A protein surface crowded with arginine and lysine is an awkward place to bind. Its long, flexible side chains are comfortable in water, and burying them carries a cost that new interactions must repay. The site considered here, on the UPF0102 protein C7438_1353 from Bacillota, mixed such residues with acidic and hydrophobic ones.

The target sequence was: MRAFETGRLGEALARRYLEERGYRIVGQNIRFRFGEIDLVATRDDYLVFVEVKTRRREGNFGTGREAVTPRKSSRLVRLAQAYVLRYGCDGRRIRFDVIEVVLDVRRRKARVLHLPNAFEM

The starting antibody Fv was: VH: EVQLVQSGAEVKKPGESLKISCKGSGYTFTFENIGWVRQMPGKGLEWMGIIDFFLDDARYSPSFQGQVTISADKSITTAYLQWSSLKASDTAMYYCAREGWISYVDVYDLWGQGTLVTVSS VL: DIVMTQTPLSSPVTLGQPASISCRSSQSLVDSDGYTYLSWLQQRPGQPPRLLIYEASNRFSGVPDRFSGSGAGTDFTLKISRVEAEDVGVYYCMQAFEEPYTFGGGTKVEIK

Numbering ran sequentially along each chain and followed no antibody scheme. Every structure was computed, and every verdict on binding came from a prediction about the interface, not a measurement. Each candidate was compared with the baseline, the best design up to that point. The first baseline was the starting Fv, which had no well-defined position on the target.

The first candidate combined heavy-chain Phe31 to Val with heavy-chain Val105 to Asn, and was predicted to bind worse. The mutations removed an aromatic ring from CDR-H1 and made CDR-H3 more polar. Neither this Fv nor its parent could be placed reliably, so contacts offered no explanation, and the baseline stood.

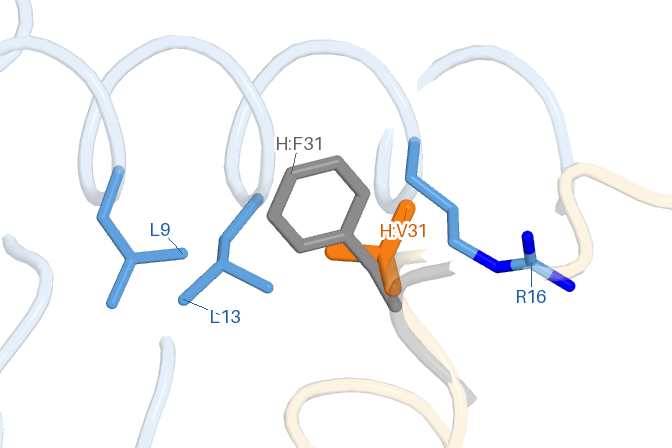
Heavy-chain Phe31 to Val is shown near target Leu9, Leu13 and Arg16, with the old binder laid onto the new pose, the old side chain gray, the new one orange and target residues blue. In every panel, a dashed line is a polar contact in that particular model; the description keeps to bonds found in a majority of the models.

Heavy-chain Asp106 to Thr, together with light-chain Ser32 to Ile, was expected to reduce affinity. Taking a negative charge from CDR-H3 might have been costly against a basic surface, but the binding mode remained uncertain, and the CDR-L1 mutation could equally have been responsible. Neither was kept.

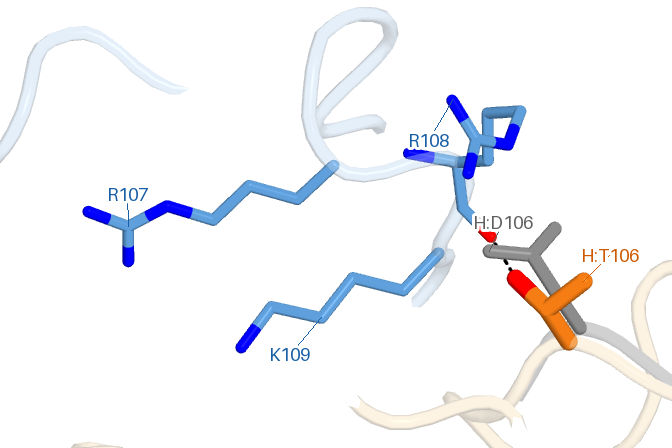
Heavy-chain Asp106 to Thr is shown near target Arg107, Arg108 and Lys109, with the old binder laid onto the new pose.

Pairing heavy-chain Tyr104 to Ile with light-chain Ala96 to Tyr was computed to be unfavorable. CDR-H3 lost a phenol ring while CDR-L3 gained one. With no trustworthy complex before or after, the cause stayed open, and both mutations were dropped.

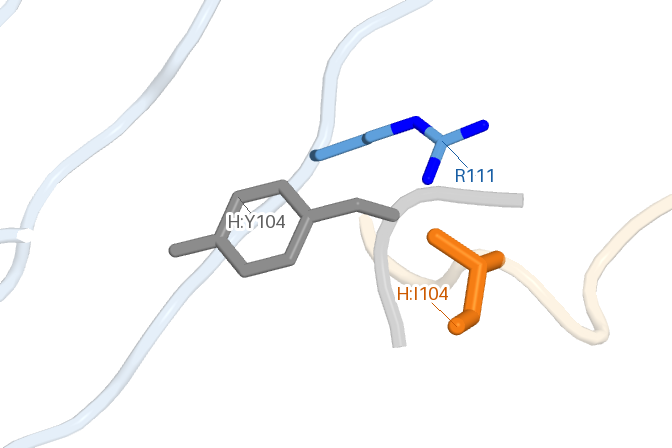
Heavy-chain Tyr104 to Ile is shown near target Arg111, with the old binder laid onto the new pose.

A candidate carrying heavy-chain Phe31 to Met and light-chain Asp31 to Glu was predicted to bind far better. The Fv now took up a definite position. In CDR-H1, the methionine lay against target Tyr17, and its backbone hydrogen-bonded to target Arg111. In CDR-L1, the glutamate contacted target Arg106 and Arg107, forming a salt bridge with the former despite the nearby negative charge of target Asp104. A flexible hydrophobic side chain and a longer acidic one may each have helped, but their effects were not separated. This candidate became the baseline.

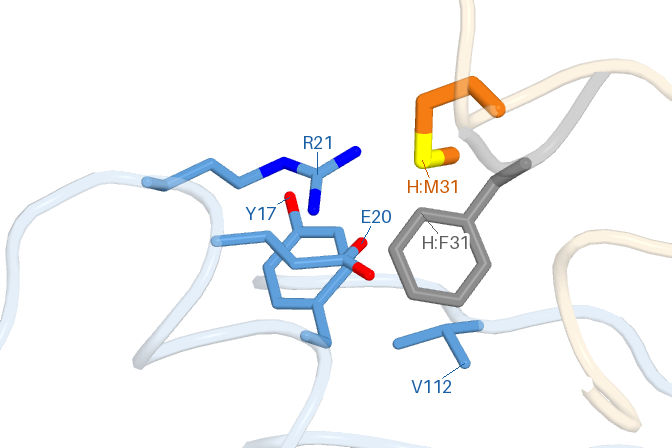
Heavy-chain Phe31 to Met is shown with target Tyr17, Glu20, Arg21 and Val112.

Light-chain Phe97 to Pro was expected to reduce affinity sharply. This CDR-L3 residue had rested against target Arg106 and hydrogen-bonded to it through the backbone. Proline removed the ring and restricted the backbone, either of which could explain why the complex was no longer well defined. Phenylalanine stayed.

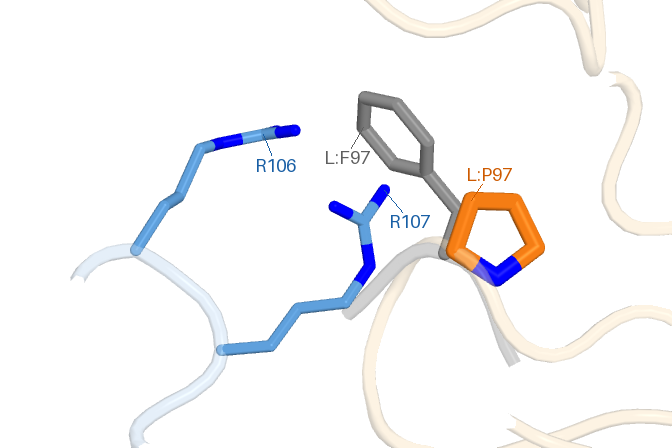
Light-chain Phe97 to Pro is shown with target Arg106 and Arg107.

In the same loop, light-chain Glu99 to Lys was computed to be strongly unfavorable. The glutamate had formed a salt bridge with target Lys109, so reversing its charge probably turned attraction into repulsion. No reliable binding mode remained, and the mutation was discarded.

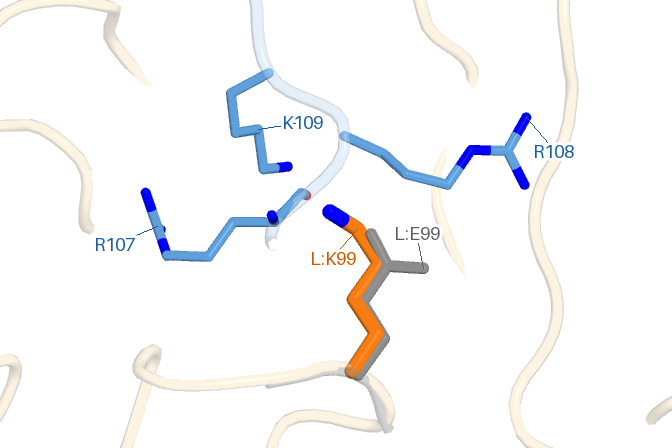
Light-chain Glu99 to Lys is overlaid on the earlier pose beside target Arg107, Arg108 and Lys109.

With three heavy-chain mutations, Asn33 to Ser, Asp52 to Leu and Leu55 to Phe, the Fv was predicted to bind much worse. Asn33 of CDR-H1 had only grazed target Lys109. In CDR-H2, Asp52 had lightly touched target Arg108 and Lys109, while Leu55 had leaned on that arginine. Lost charge complementarity or added bulk might explain why the candidate had no settled position, but no single mutation could be blamed. The baseline was unchanged.

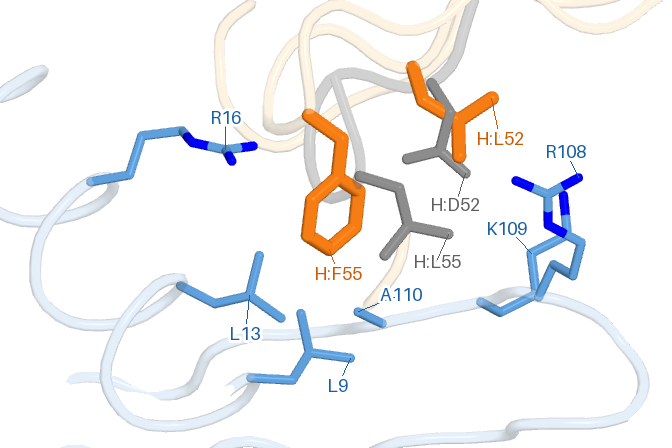
Heavy-chain Leu55 to Phe and Asp52 to Leu are overlaid on the earlier pose beside target Leu9, Leu13, Arg16, Arg108, Lys109 and Ala110.

Heavy-chain Thr28 to Tyr, heavy-chain Phe53 to Ile and light-chain Asp33 to Thr were together expected to enhance affinity. The tyrosine lay against target Arg21, which threonine had scarcely reached, plausibly because a broad ring offers more surface to an arginine. The isoleucine, like its predecessor, only brushed target Arg16. Light-chain Thr33 gave up a salt bridge to target Arg57 but still contacted it, also met target Glu58, and removed a negative charge from beside target Asp104.

Elsewhere, heavy-chain Phe54 exchanged packing against target Ala110 for Arg16, and heavy-chain Leu55 left target Arg108. Heavy-chain Asp106 settled against target Arg107, though also near target Asp104. The gain could not be assigned to one change, and all three mutations entered the baseline.

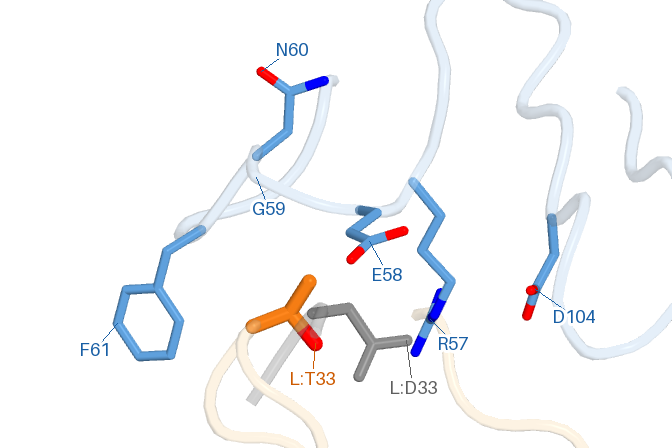
Light-chain Asp33 to Thr is shown with target Arg57 through Phe61 and Asp104.

The next candidate joined heavy-chain Tyr104 to Trp and Val105 to Tyr with light-chain Glu31 to Gln, and was predicted to bind far worse. Heavy-chain Tyr104 had contacted target Arg65 and made a backbone hydrogen bond to target Arg57, whereas Val105 had no consistent partner. Light-chain Glu31 had formed salt bridges with target Arg57 and Arg106. A bulkier CDR-H3, the missing charge or both may have left the complex ill defined. None of these mutations was retained.

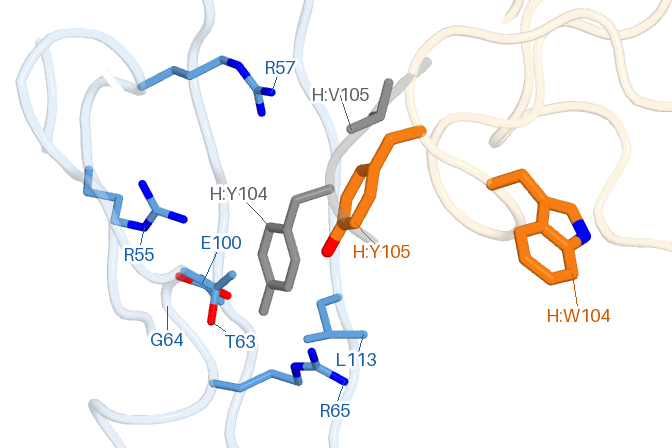
Heavy-chain Tyr104 to Trp and Val105 to Tyr are overlaid on the earlier pose among target residues including Arg55, Arg57, Arg65 and Glu100.

Heavy-chain Asn33 to Pro, made alone, was computed to be favorable. Both residues made only glancing contact with target Lys109 and Arg111, so direct interactions did not explain the result. Heavy-chain Phe54 regained its contact with target Ala110, and proline may have acted indirectly by shaping the loops. It was carried forward.

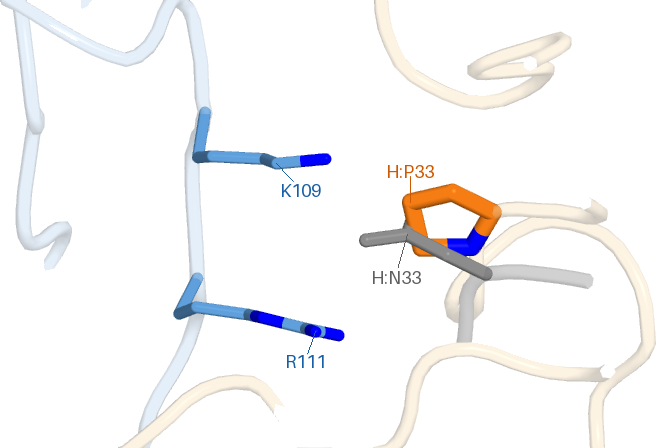
Heavy-chain Asn33 to Pro is shown with target Lys109 and Arg111.

Light-chain Tyr101 to Trp was expected to reduce affinity. This CDR-L3 tyrosine had hydrogen-bonded to target Arg107 and Lys109, which tryptophan hardly touched, suggesting that the hydroxyl mattered more than aromatic area. Target Arg107 gained a salt bridge with light-chain Glu31 but lost one with heavy-chain Glu99, and heavy-chain Met31 lost its backbone hydrogen bond to target Arg111. The baseline kept tyrosine.

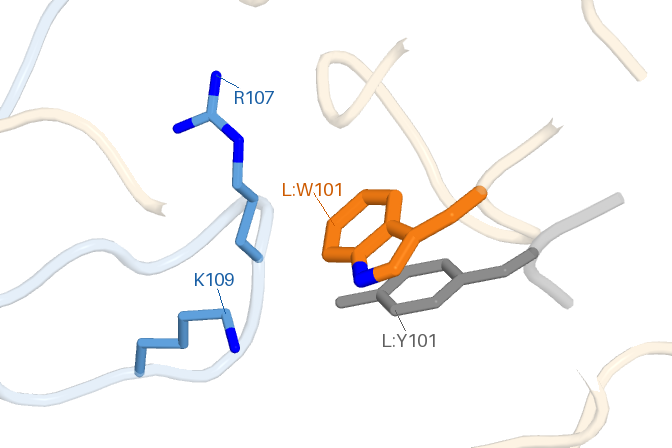
Light-chain Tyr101 to Trp is shown with target Arg107 and Lys109.

Combining heavy-chain Leu55 to Phe with light-chain Phe97 to Val was computed to be highly unfavorable. The new heavy-chain ring still met target Lys109 and Ala110 but contacted target Leu9 in place of Leu13. The valine lost both the packing and the backbone hydrogen bond to target Arg106, and merely skimmed target Arg107. Other contacts came and went, with heavy-chain Phe54 losing its backbone hydrogen bond to target Arg16. The result agreed with earlier candidates altered at these positions, though it isolated neither mutation. Both were set aside.

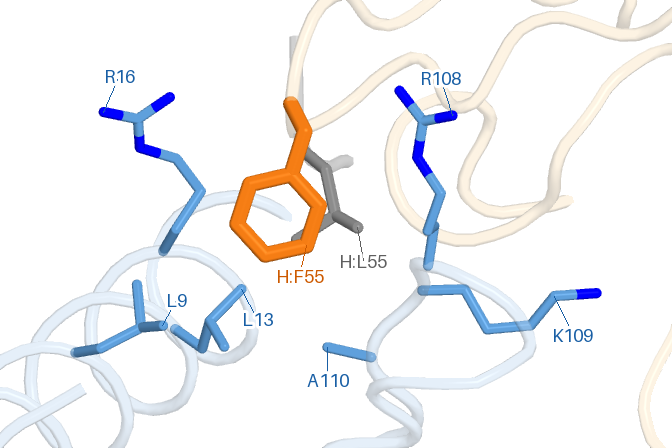
Heavy-chain Leu55 to Phe is shown with target Leu9, Leu13, Arg16, Arg108, Lys109 and Ala110.

After heavy-chain Glu99 to Gly, the Fv was predicted to bind much worse. This CDR-H3 glutamate had formed salt bridges with target Arg107 and Lys109, while its backbone hydrogen-bonded to target Arg111. Glycine removed the charge and may also have loosened the loop. The candidate could not be positioned with confidence, and glutamate stayed.

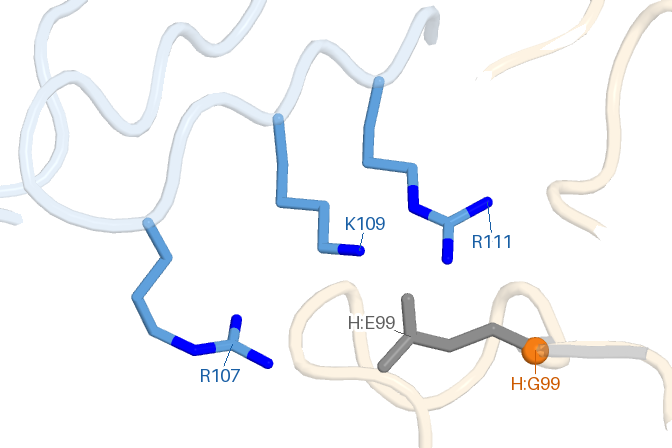
Heavy-chain Glu99 to Gly is overlaid on the earlier pose beside target Arg107, Lys109 and Arg111.

Heavy-chain Met31 to Ser, with light-chain Glu31 to Asp, was expected to enhance affinity. Serine traded packing against target Tyr17 and Val112 for a hydrogen bond to target Arg21, keeping the backbone bond to target Arg111. The shorter light-chain acid retained its salt bridge to target Arg57, lost the one to Arg106, and lay beside target Glu58 instead of Asp104. Contacts with target Phe61 disappeared, while new hydrogen bonds joined heavy-chain Tyr104 to target Glu100 and light-chain Ser32 to target Glu58. The benefit may have come from this wider polar network, and both mutations were kept.

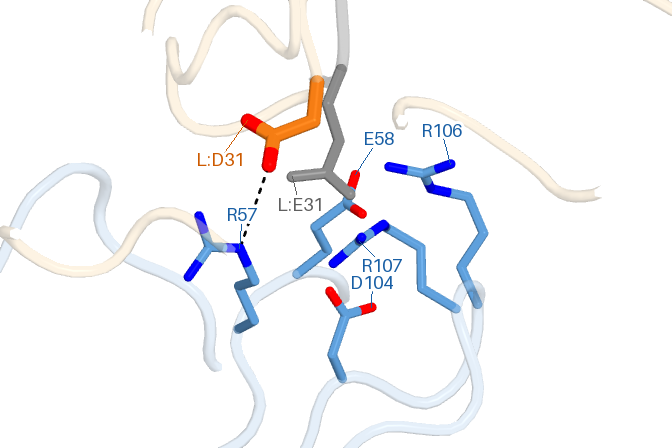
Light-chain Glu31 to Asp is shown with target Arg57, Glu58, Asp104, Arg106 and Arg107.

This candidate ranked best overall and was predicted to bind far better than the starting Fv. It differed by heavy-chain Tyr28, Ser31, Pro33 and Ile53 and light-chain Thr33, light-chain position 31 having returned to aspartate.

Its sequence was: VH: EVQLVQSGAEVKKPGESLKISCKGSGYYFTSEPIGWVRQMPGKGLEWMGIIDIFLDDARYSPSFQGQVTISADKSITTAYLQWSSLKASDTAMYYCAREGWISYVDVYDLWGQGTLVTVSS VL: DIVMTQTPLSSPVTLGQPASISCRSSQSLVDSTGYTYLSWLQQRPGQPPRLLIYEASNRFSGVPDRFSGSGAGTDFTLKISRVEAEDVGVYYCMQAFEEPYTFGGGTKVEIK

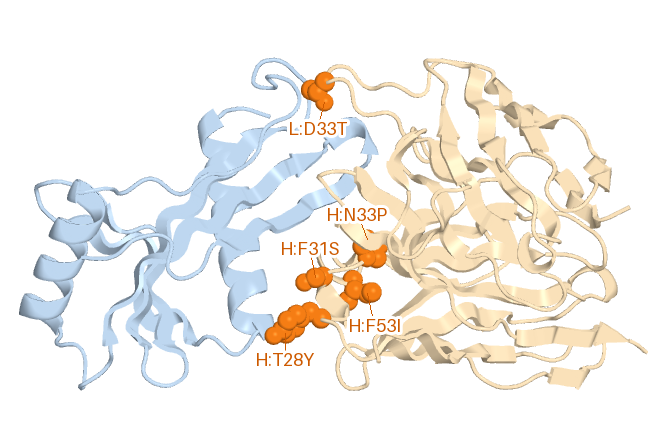
The whole final complex is shown with the target pale blue, the binder pale orange and side chains that differ from the start as orange spheres.

Above all, the predictions favored acids and hydrogen-bonding groups facing the target's basic stretch from Arg106 to Arg111. Single mutations supported glutamate at position 99 of both chains, light-chain Tyr101 toward target Arg107 and Lys109, and light-chain Phe97 against target Arg106. They also supported heavy-chain Pro33 at the margin of the interface.

Other preferences rested on modelled contacts and grouped mutations. Heavy-chain Asp106 paired with target Arg107 and Arg111, and an acid at light-chain position 31 paired with target Arg57. Heavy-chain Phe54 and Leu55 supplied hydrophobic cover around target Leu13, heavy-chain Tyr28 and Ser31 offered a ring and a hydroxyl to target Arg21, and heavy-chain Tyr104 hydrogen-bonded to target Glu100. The predictions disfavored removing or reversing the acids facing target Lys109, and placing proline at light-chain position 97. Larger rings were also unpromising at light-chain position 101 and, less certainly, at heavy-chain positions 55 and 104.